# Fitting a nanobody to a MerR-type helical surface

How does a binder grip a surface where nonpolar side chains lie among charged and polar ones? Covering a leucine sheds water favorably, but covering an aspartate or arginine carries a cost unless a suitable partner replaces that water. This is the problem posed by a largely helical site on the target, an HTH MerR-type domain-containing protein from Pseudomonadota.

Target sequence: MTKQQFLTNAGVEVQTLEFWIEQQWLIPEQTATDMNFSDTDVARAHLIRDLKGDLGVNDEGIDVILHLVDQLHGLRRAFEQLQDDLQRPPSR

The binder is a nanobody of 116 residues, starting from: EVQLVESGGGLVQPGRSLTLSCAASGFPISRYLMGWYRQAPGKQRELVAAINNLGTLYADSVKGRFTISRDNAKNSIYLQMNSLRPEDTALYYCAAARGHSPKIYWGQGTQVTVSS

Here is the predicted structure of the unmutated complex.
Amino acid sequence: MTKQQFLTNAGVEVQTLEFWIEQQWLIPEQTATDMNFSDTDVARAHLIRDLKGDLGVNDEGIDVILHLVDQLHGLRRAFEQLQDDLQRPPSR
Amino acid sequence: EVQLVESGGGLVQPGRSLTLSCAASGFPISRYLMGWYRQAPGKQRELVAAINNLGTLYADSVKGRFTISRDNAKNSIYLQMNSLRPEDTALYYCAAARGHSPKIYWGQGTQVTVSS
């Protein structure tokens, strides 16, 4: 989805998004001409907002939490890759 | 600049052991899922083993024979390969990924050949 669609779906102001990208709390996929956002990025944005707004977590705590979430997603991706490797036919 | 450099490959007889090394630079491996992949001639690249702060994963074909480890101080990962078989023959790649990004960084590969 585009940056504008993302801002609308996540309910996030552009300055807030710019800060999150600067902090590497979001790392959207970059092409040569555009920045592309996924449903995972929307879910991550909702998590950050919930932590700050509902739970009152400071920026340092958000950085730690997002680091741990990245580690969990990393293992999940690796497990999915092992399953795909067993089932995927040879390419071409 | 992100760089991954594999070493330790070679020609070995079945039943022998090898240790592969991968030195990473340009990023701290403690922030990444690190892994070993392999690609045999005419086959797809497949995940062999992966490691991060939360744990390790192995392909079923190597469980009990291969061990992934890492040394954060040397910014390096290792693959101890025991009881090697001819079907383990492949080009072995080091890889790094961050869980919220689709980008995977790859090394150049190191050849392991298991033949009598």
């Amino acid at each position: 989805m585009t940056k504008q669609q993302f801002l609308t779906n996540a309910g996030v102001e552009v300055q807030t998004l710019e800060f999150w990208i600067e902090q590497q709390w979001l790392i959207p996929e970059q092409t040569a001409t555009d920045m592309n956002f996924s449903d995972t990025d929307v879910a991550r944005a909702h998590l950050i907002r919930d932590l700050k707004g509902d739970l009152g977590v400071n920026d340092e705590g958000i950085d730690v939490i997002l680091h741990l979430v990245d580690q969990l997603h990393g293992l999940r991706r690796a497990f999915e890759q092992l399953q795909d490797d067993l089932q995927r036919p040879p390419s071409r | 600049e992100v760089q991954l450099v594999e070493s330790g490959g070679g020609l070995v007889q079945p039943g022998r052991s090898l240790t592969l090394s991968c030195a990473a630079s340009g990023f701290p491996i403690s922030r990444y899922l690190m892994g070993w992949y392999r690609q045999a001639p005419g086959k797809q690249r497949e995940l062999v083993a992966a490691i991060n702060n939360l744990g390790t994963l192995y392909a079923d074909s190597v469980k009990g024979r291969f061990t992934i480890s890492r040394d954060n101080a040397k910014n390096s990962i290792y693959l101890q390969m025991n009881s090697l078989r001819p079907e383990d023959t492949a080009l072995y790649y080091c890889a790094a990924a961050r869980g919220h990004s689709p980008k995977i960084y790859w090394g150049q590969g190191t050849q392991v050949t298991v033949s009598s």

All structures and outcomes here are computed, and none has been measured. Each mutant is built on the best design so far and compared with it. CDR1, CDR2 and CDR3 are the nanobody's binding loops.

## N52→Y + Y58→F + G99→L

In the binder's CDR2, N52 hydrogen-bonds to the backbone of target Q71 and rests against Q71 and L75, while Y58 grazes target L82. In CDR3, G99 lightly touches target D70, H73, G74 and R77. In what direction, if any, do these edits move predicted binding?

Prediction: Sharply downward. The mutant cannot be placed reliably on the target. Leucine may crowd the helix beside position 99, but the combined edits leave the cause open. None is kept.

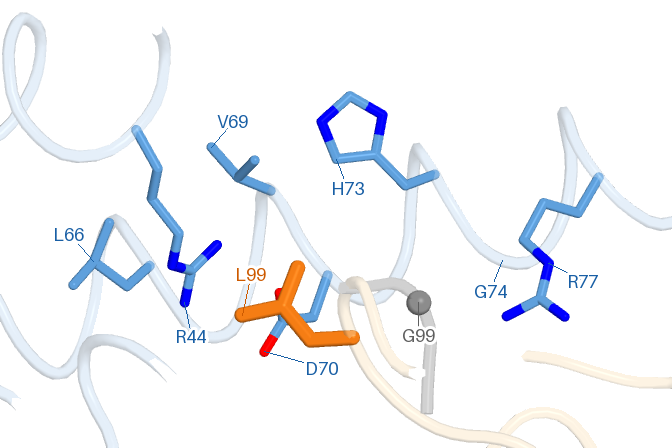
G99→L, with the mutant laid onto the earlier design's pose: old side chain gray, new one orange, and target residues, including D70, H73, G74 and R77, blue. Only one of the repeated predictions is pictured each time, with dashes for its possible hydrogen bonds; the description keeps to bonds found in a majority of the models.

## G99→N

Binder G99, close to target G74 and its neighbors, now receives a polar side chain. Is this mutant expected to bind less or more avidly than the best design so far?

Prediction: Less avidly. The modelled placement is too uncertain to supply contacts. A plausible reading, which also fits the leucine mutant, is that this spot has little room for a side chain. Glycine stays.

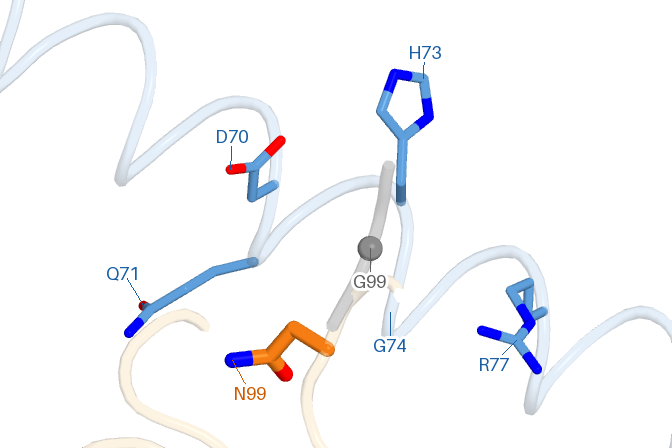
G99→N beside target D70, H73, G74 and R77.

## A59→W

A59, in the binder's CDR2, just reaches target L82. With tryptophan here, does the modelled nanobody bind more tightly?

Prediction: No, binding is weaker. No dependable pose emerges to explain why, although the large ring may be hard to fit where a methyl group sat. Alanine stays.

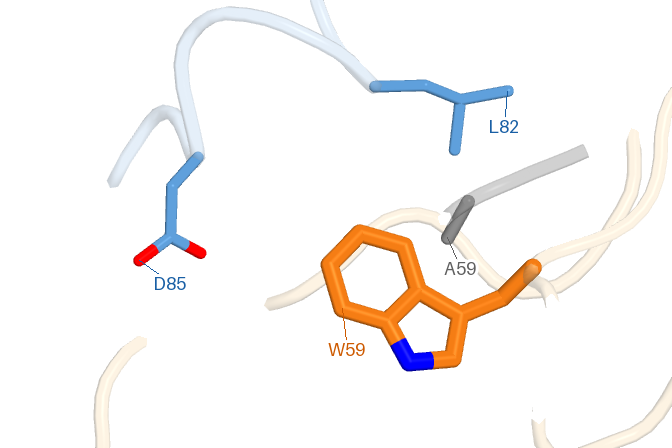
A59→W with target L82 and D85.

## Y58→R

This CDR2 edit replaces an aromatic ring that brushes target L82 with a positively charged side chain. Is predicted binding lost?

Prediction: No, it is preserved. Arginine makes the same glancing contact, suggesting that this position contributes little to the interface. The edit is not carried forward.

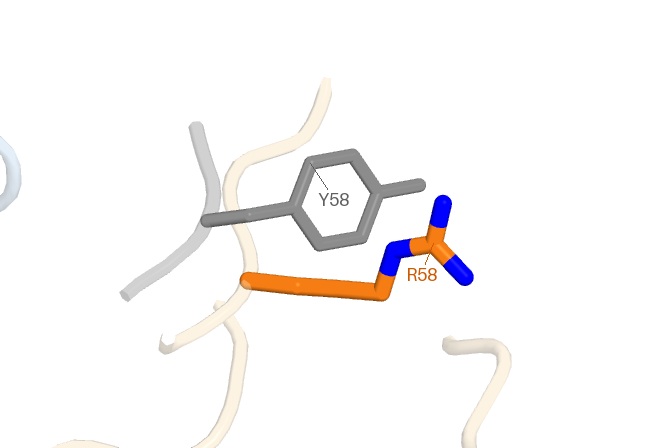
Y58→R, with no target residue close enough to be drawn.

## R98→N

In CDR3, binder R98 forms a salt bridge with target D70 and a backbone hydrogen bond to target R77. Does asparagine weaken or strengthen computed binding?

Prediction: Neither; it holds steady. N98 only skims target D70. Binder H100 loses its contacts with D70 but hydrogen-bonds to target R44, and binder L33 gains target L75. Either these changes compensate or the salt bridge is worth little overall. The starting design remains the best so far.

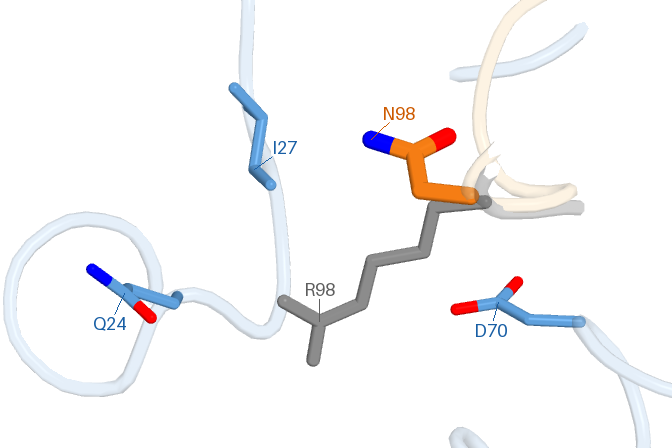
R98→N with target Q24, I27 and D70.

## H100→Y

H100, in the binder's CDR3, lies against target I27, R44 and D70 and hydrogen-bonds to D70. Which way, if at all, does tyrosine move predicted binding?

Prediction: Upward. Y100 settles against target L26, D41 and R44, with hydrogen bonds to D41 and the backbone of I27. The backbone of binder G99 also gains a bond to target R77. The longer, hydroxyl-tipped side chain probably reaches polar partners that histidine cannot. Y100 is carried forward.

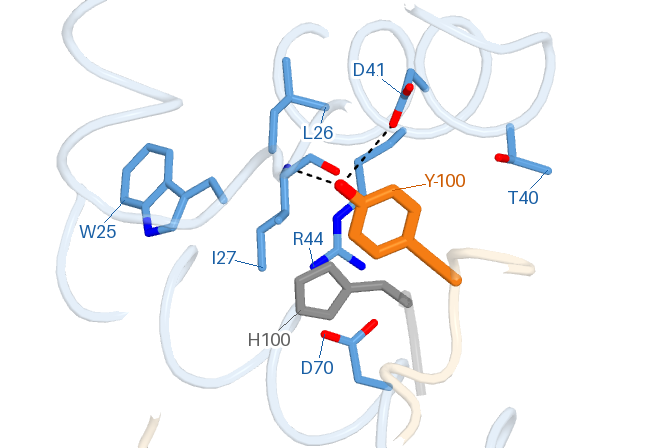
H100→Y among target L26, I27, D41, R44 and D70.

## P102→Y

Farther along CDR3, binder P102 makes only faint contact with target R77. Should the tyrosine mutant be expected to bind less or more avidly?

Prediction: About equally avidly. Y102 leans on target R77, and the backbone of binder Y100 gains a hydrogen bond to target D70. These added contacts bring no clear benefit, so proline stays.

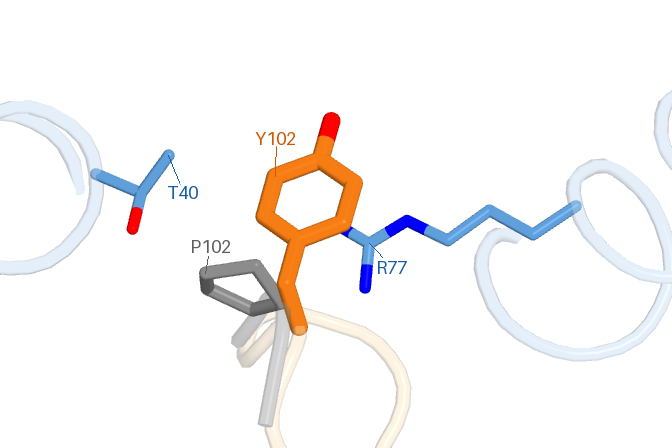
P102→Y near target T40 and R77.

## P102→Q

The same binder proline, at the fringe of target R77, becomes a flexible, polar glutamine. Does this mutant bind more tightly in the model?

Prediction: No, binding is essentially unchanged. Glutamine scarcely reaches R77. Together with the tyrosine result, this suggests a tolerant position. P102 is retained.

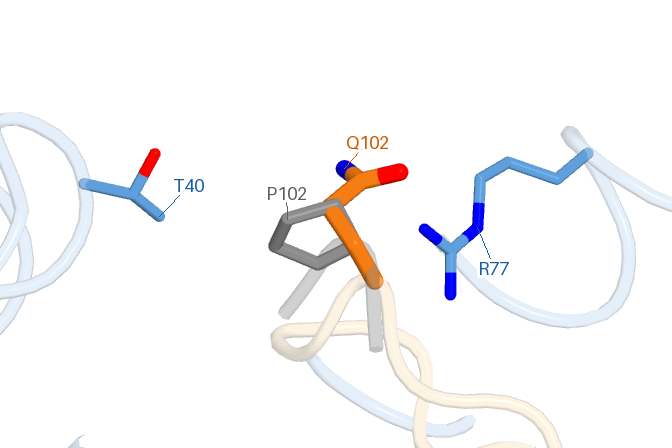
P102→Q near target T40 and R77.

## G55→L

G55, in the binder's CDR2, grazes target L75, and the edit gives it a branched nonpolar side chain. Is predicted binding lost?

Prediction: Yes, it declines. Binder L55 and L54 both now press against target L75, but binder G99 loses its backbone hydrogen bond to target R77. Glycine may permit a loop shape or seating that matters more than the added packing. G55 stays.

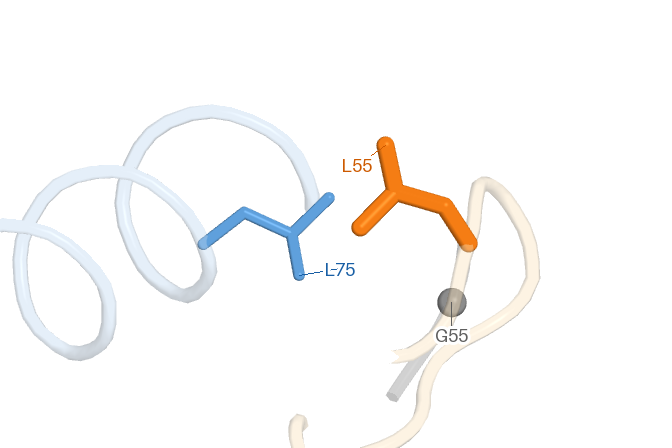
G55→L beside target L75.

## A97→D

Binder A97, in CDR3, has no consistent contact with the target. Does a negative charge here weaken or strengthen computed binding?

Prediction: It strengthens binding. D97 lies against target R77 and forms a salt bridge with it. The likely benefit is a complementary charge for an arginine already held by the binder's backbone. D97 is carried forward alongside Y100.

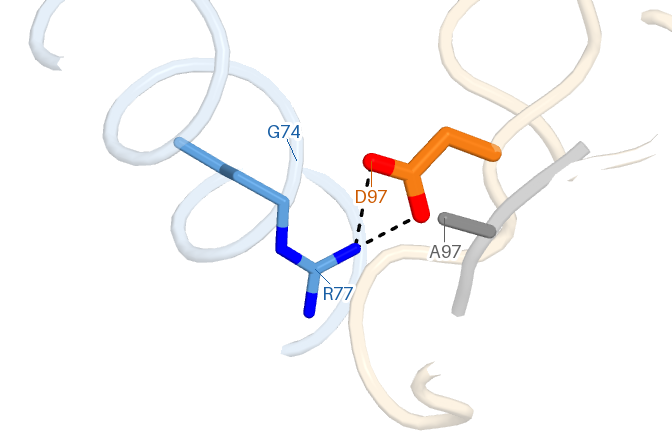
A97→D with target G74 and R77.

## R31→Y + L33→A + G99→L

In CDR1, binder R31 forms a salt bridge with target D63, touches H67 and bonds through its backbone to Q71. Binder L33 covers target G74, L75 and A78, while G99 in CDR3 makes a backbone hydrogen bond to target R77. In what direction, if any, does predicted binding move?

Prediction: Steeply downward. There is no trustworthy pose to inspect. The result fits the other replacements of G99, although shortening L33 could also remove useful packing, and no single edit can be blamed. All three are dropped.

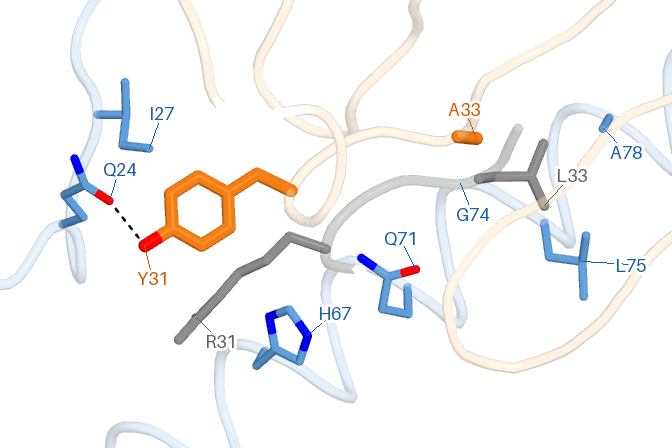
R31→Y + L33→A with target H67, Q71, G74, L75 and A78.

## R31→N + N52→Y + R98→F

These edits span all three loops. Binder R31 engages target D63, H67 and Q71; binder N52 touches target Q71 and bonds to its backbone; and binder R98 now rests on target I27. Is the mutant expected to bind less or more avidly?

Prediction: More avidly. N31 gives up the salt bridge but hydrogen-bonds to target H67, Y52 lies over target Q71 and L75, and F98 meets target I27. Elsewhere, binder Y32, N53 and D97 gain contacts with target D70, Q71 and G74, respectively, while binder L47 loses its bond to target D85 and binder L54 leaves target Q71 and L72. The rings may suit these nonpolar patches, but this mutant alone cannot apportion credit. All three edits are carried forward.

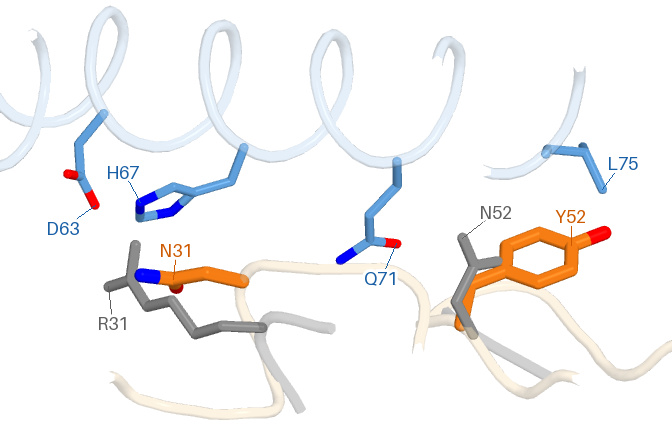
R31→N + N52→Y with target D63, H67, Q71 and L75.

## Y52→N

Binder Y52, lying over target Q71 and L75, returns to asparagine. Does the modelled nanobody bind more tightly?

Prediction: No, binding is weaker. N52 recovers its hydrogen bond to the backbone of target Q71, and binder L54 and L57 regain some packing. However, position 52 no longer covers target L75, and binder S30 and N31 lose backbone bonds to Q71. Tyrosine seems to help through packing and by positioning CDR1, so it stays.

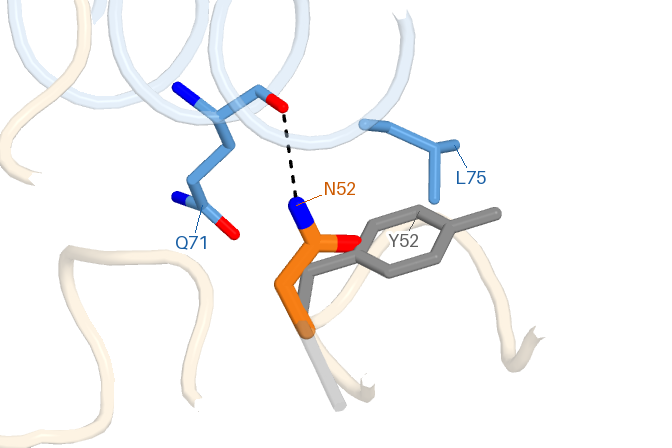
Y52→N beside target Q71 and L75.

## F98→R

Binder F98, resting on target I27, returns to arginine. Is predicted binding lost?

Prediction: Yes, it declines greatly. R98 still touches I27, bonds to the backbone of target Q24 and forms a salt bridge with target D70, but it also approaches the positive target R44. Although binder S101 gains a backbone bond to target R77, binder N31, Y32 and D97 lose contacts. Repulsion and the cost of burying a charge may offset the salt bridge, which would also fit the earlier tie between arginine and asparagine. F98 stays.

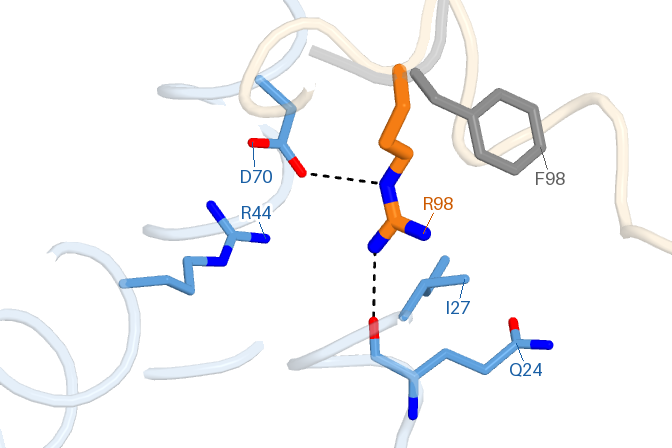
F98→R among target Q24, I27, R44 and D70.

## S101→T

S101, in the binder's CDR3, brushes target I27 and T40. Threonine keeps its hydroxyl and adds a methyl group. Does this weaken or strengthen computed binding?

Prediction: It strengthens binding. T101 touches the same residues just as lightly, so the contacts do not explain the gain. Its branched side chain might steady the loop. T101 is carried forward.

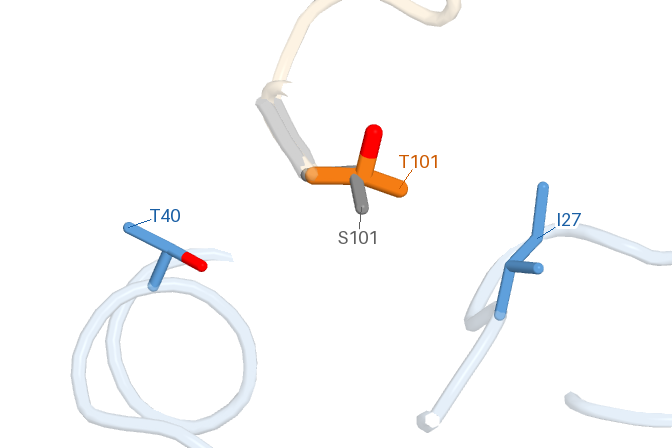
S101→T near target I27 and T40.

## D97→A

Binder D97 sits against target G74 and pairs with target R77. Which way, if at all, does a return to alanine move predicted binding?

Prediction: Far downward. The salt bridge disappears, and A97 hardly reaches G74. Binder N53 also loses a hydrogen bond to target Q71, and binder L57 leaves target L75. The charge pair probably anchors more of the interface than its own loop. D97 stays.

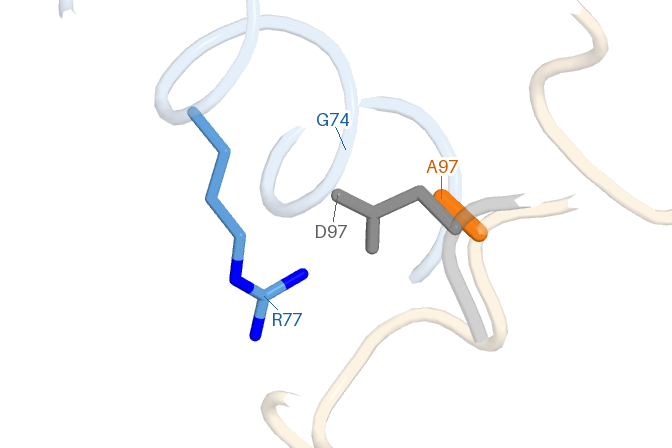
D97→A with target G74 and R77.

## Y58→L

Binder Y58, still in glancing contact with target L82, becomes a smaller, nonpolar leucine. Is this mutant expected to bind less or more avidly?

Prediction: About equally avidly. Leucine, like arginine before it, only skims L82, again suggesting a peripheral position. Tyrosine is retained.

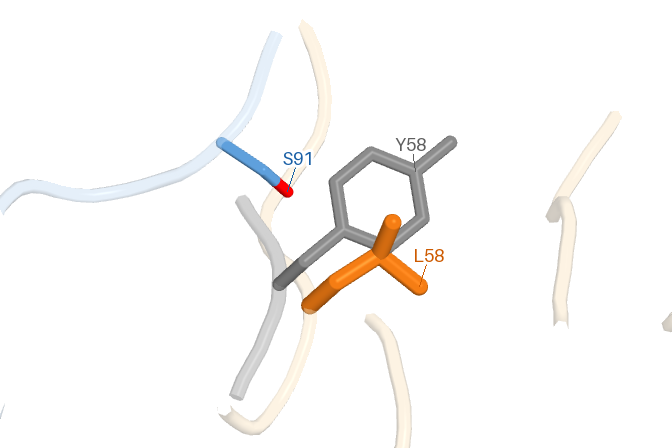
Y58→L with target S91.

## What this target asks of a binder

The best design overall carries R31→N + N52→Y + A97→D + R98→F + H100→Y + S101→T and is predicted to bind far better than the start.

Final sequence: EVQLVESGGGLVQPGRSLTLSCAASGFPISNYLMGWYRQAPGKQRELVAAIYNLGTLYADSVKGRFTISRDNAKNSIYLQMNSLRPEDTALYYCAADFGYTPKIYWGQGTQVTVSS

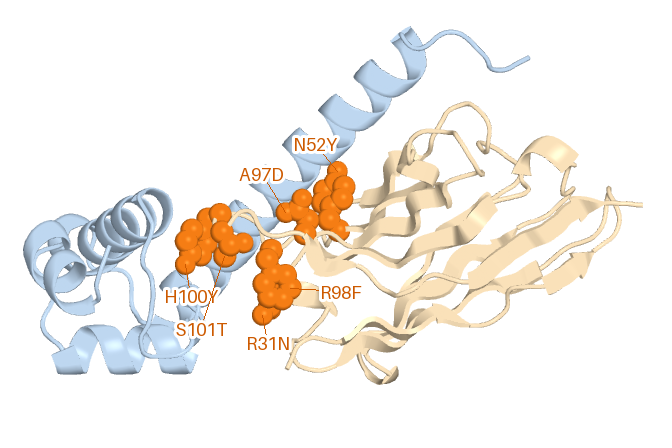
The whole final complex, with the target pale blue, the binder pale orange and the side chains that differ from the start as orange spheres.

The predictions favor a CDR3 that matches each patch of the site: aspartate at binder position 97 for target R77, an uncharged aromatic ring at 98 for target I27, and tyrosine at 100 to hydrogen-bond with target D41 and the I27 backbone. They also prefer threonine to serine at 101, for reasons the contacts leave unclear.

In the other loops, they favor tyrosine at binder position 52, which joins binder L33 and L57 around target L75. Binder S30, N31 and N53 hydrogen-bond to target Q71, and N31 also bonds to target H67, though its edit is never tested alone. In the binder's framework, L47 extends the modelled interface over target A78, Q81 and L82.

The predictions argue for keeping glycine at binder positions 55 and 99 and for avoiding tryptophan at 59 or arginine at 98, near target R44. Binder positions 58 and 102 tolerate the single edits tried without gaining from them. An added contact, even a salt bridge, is best judged by its neighbors and by what the rest of the interface gives up.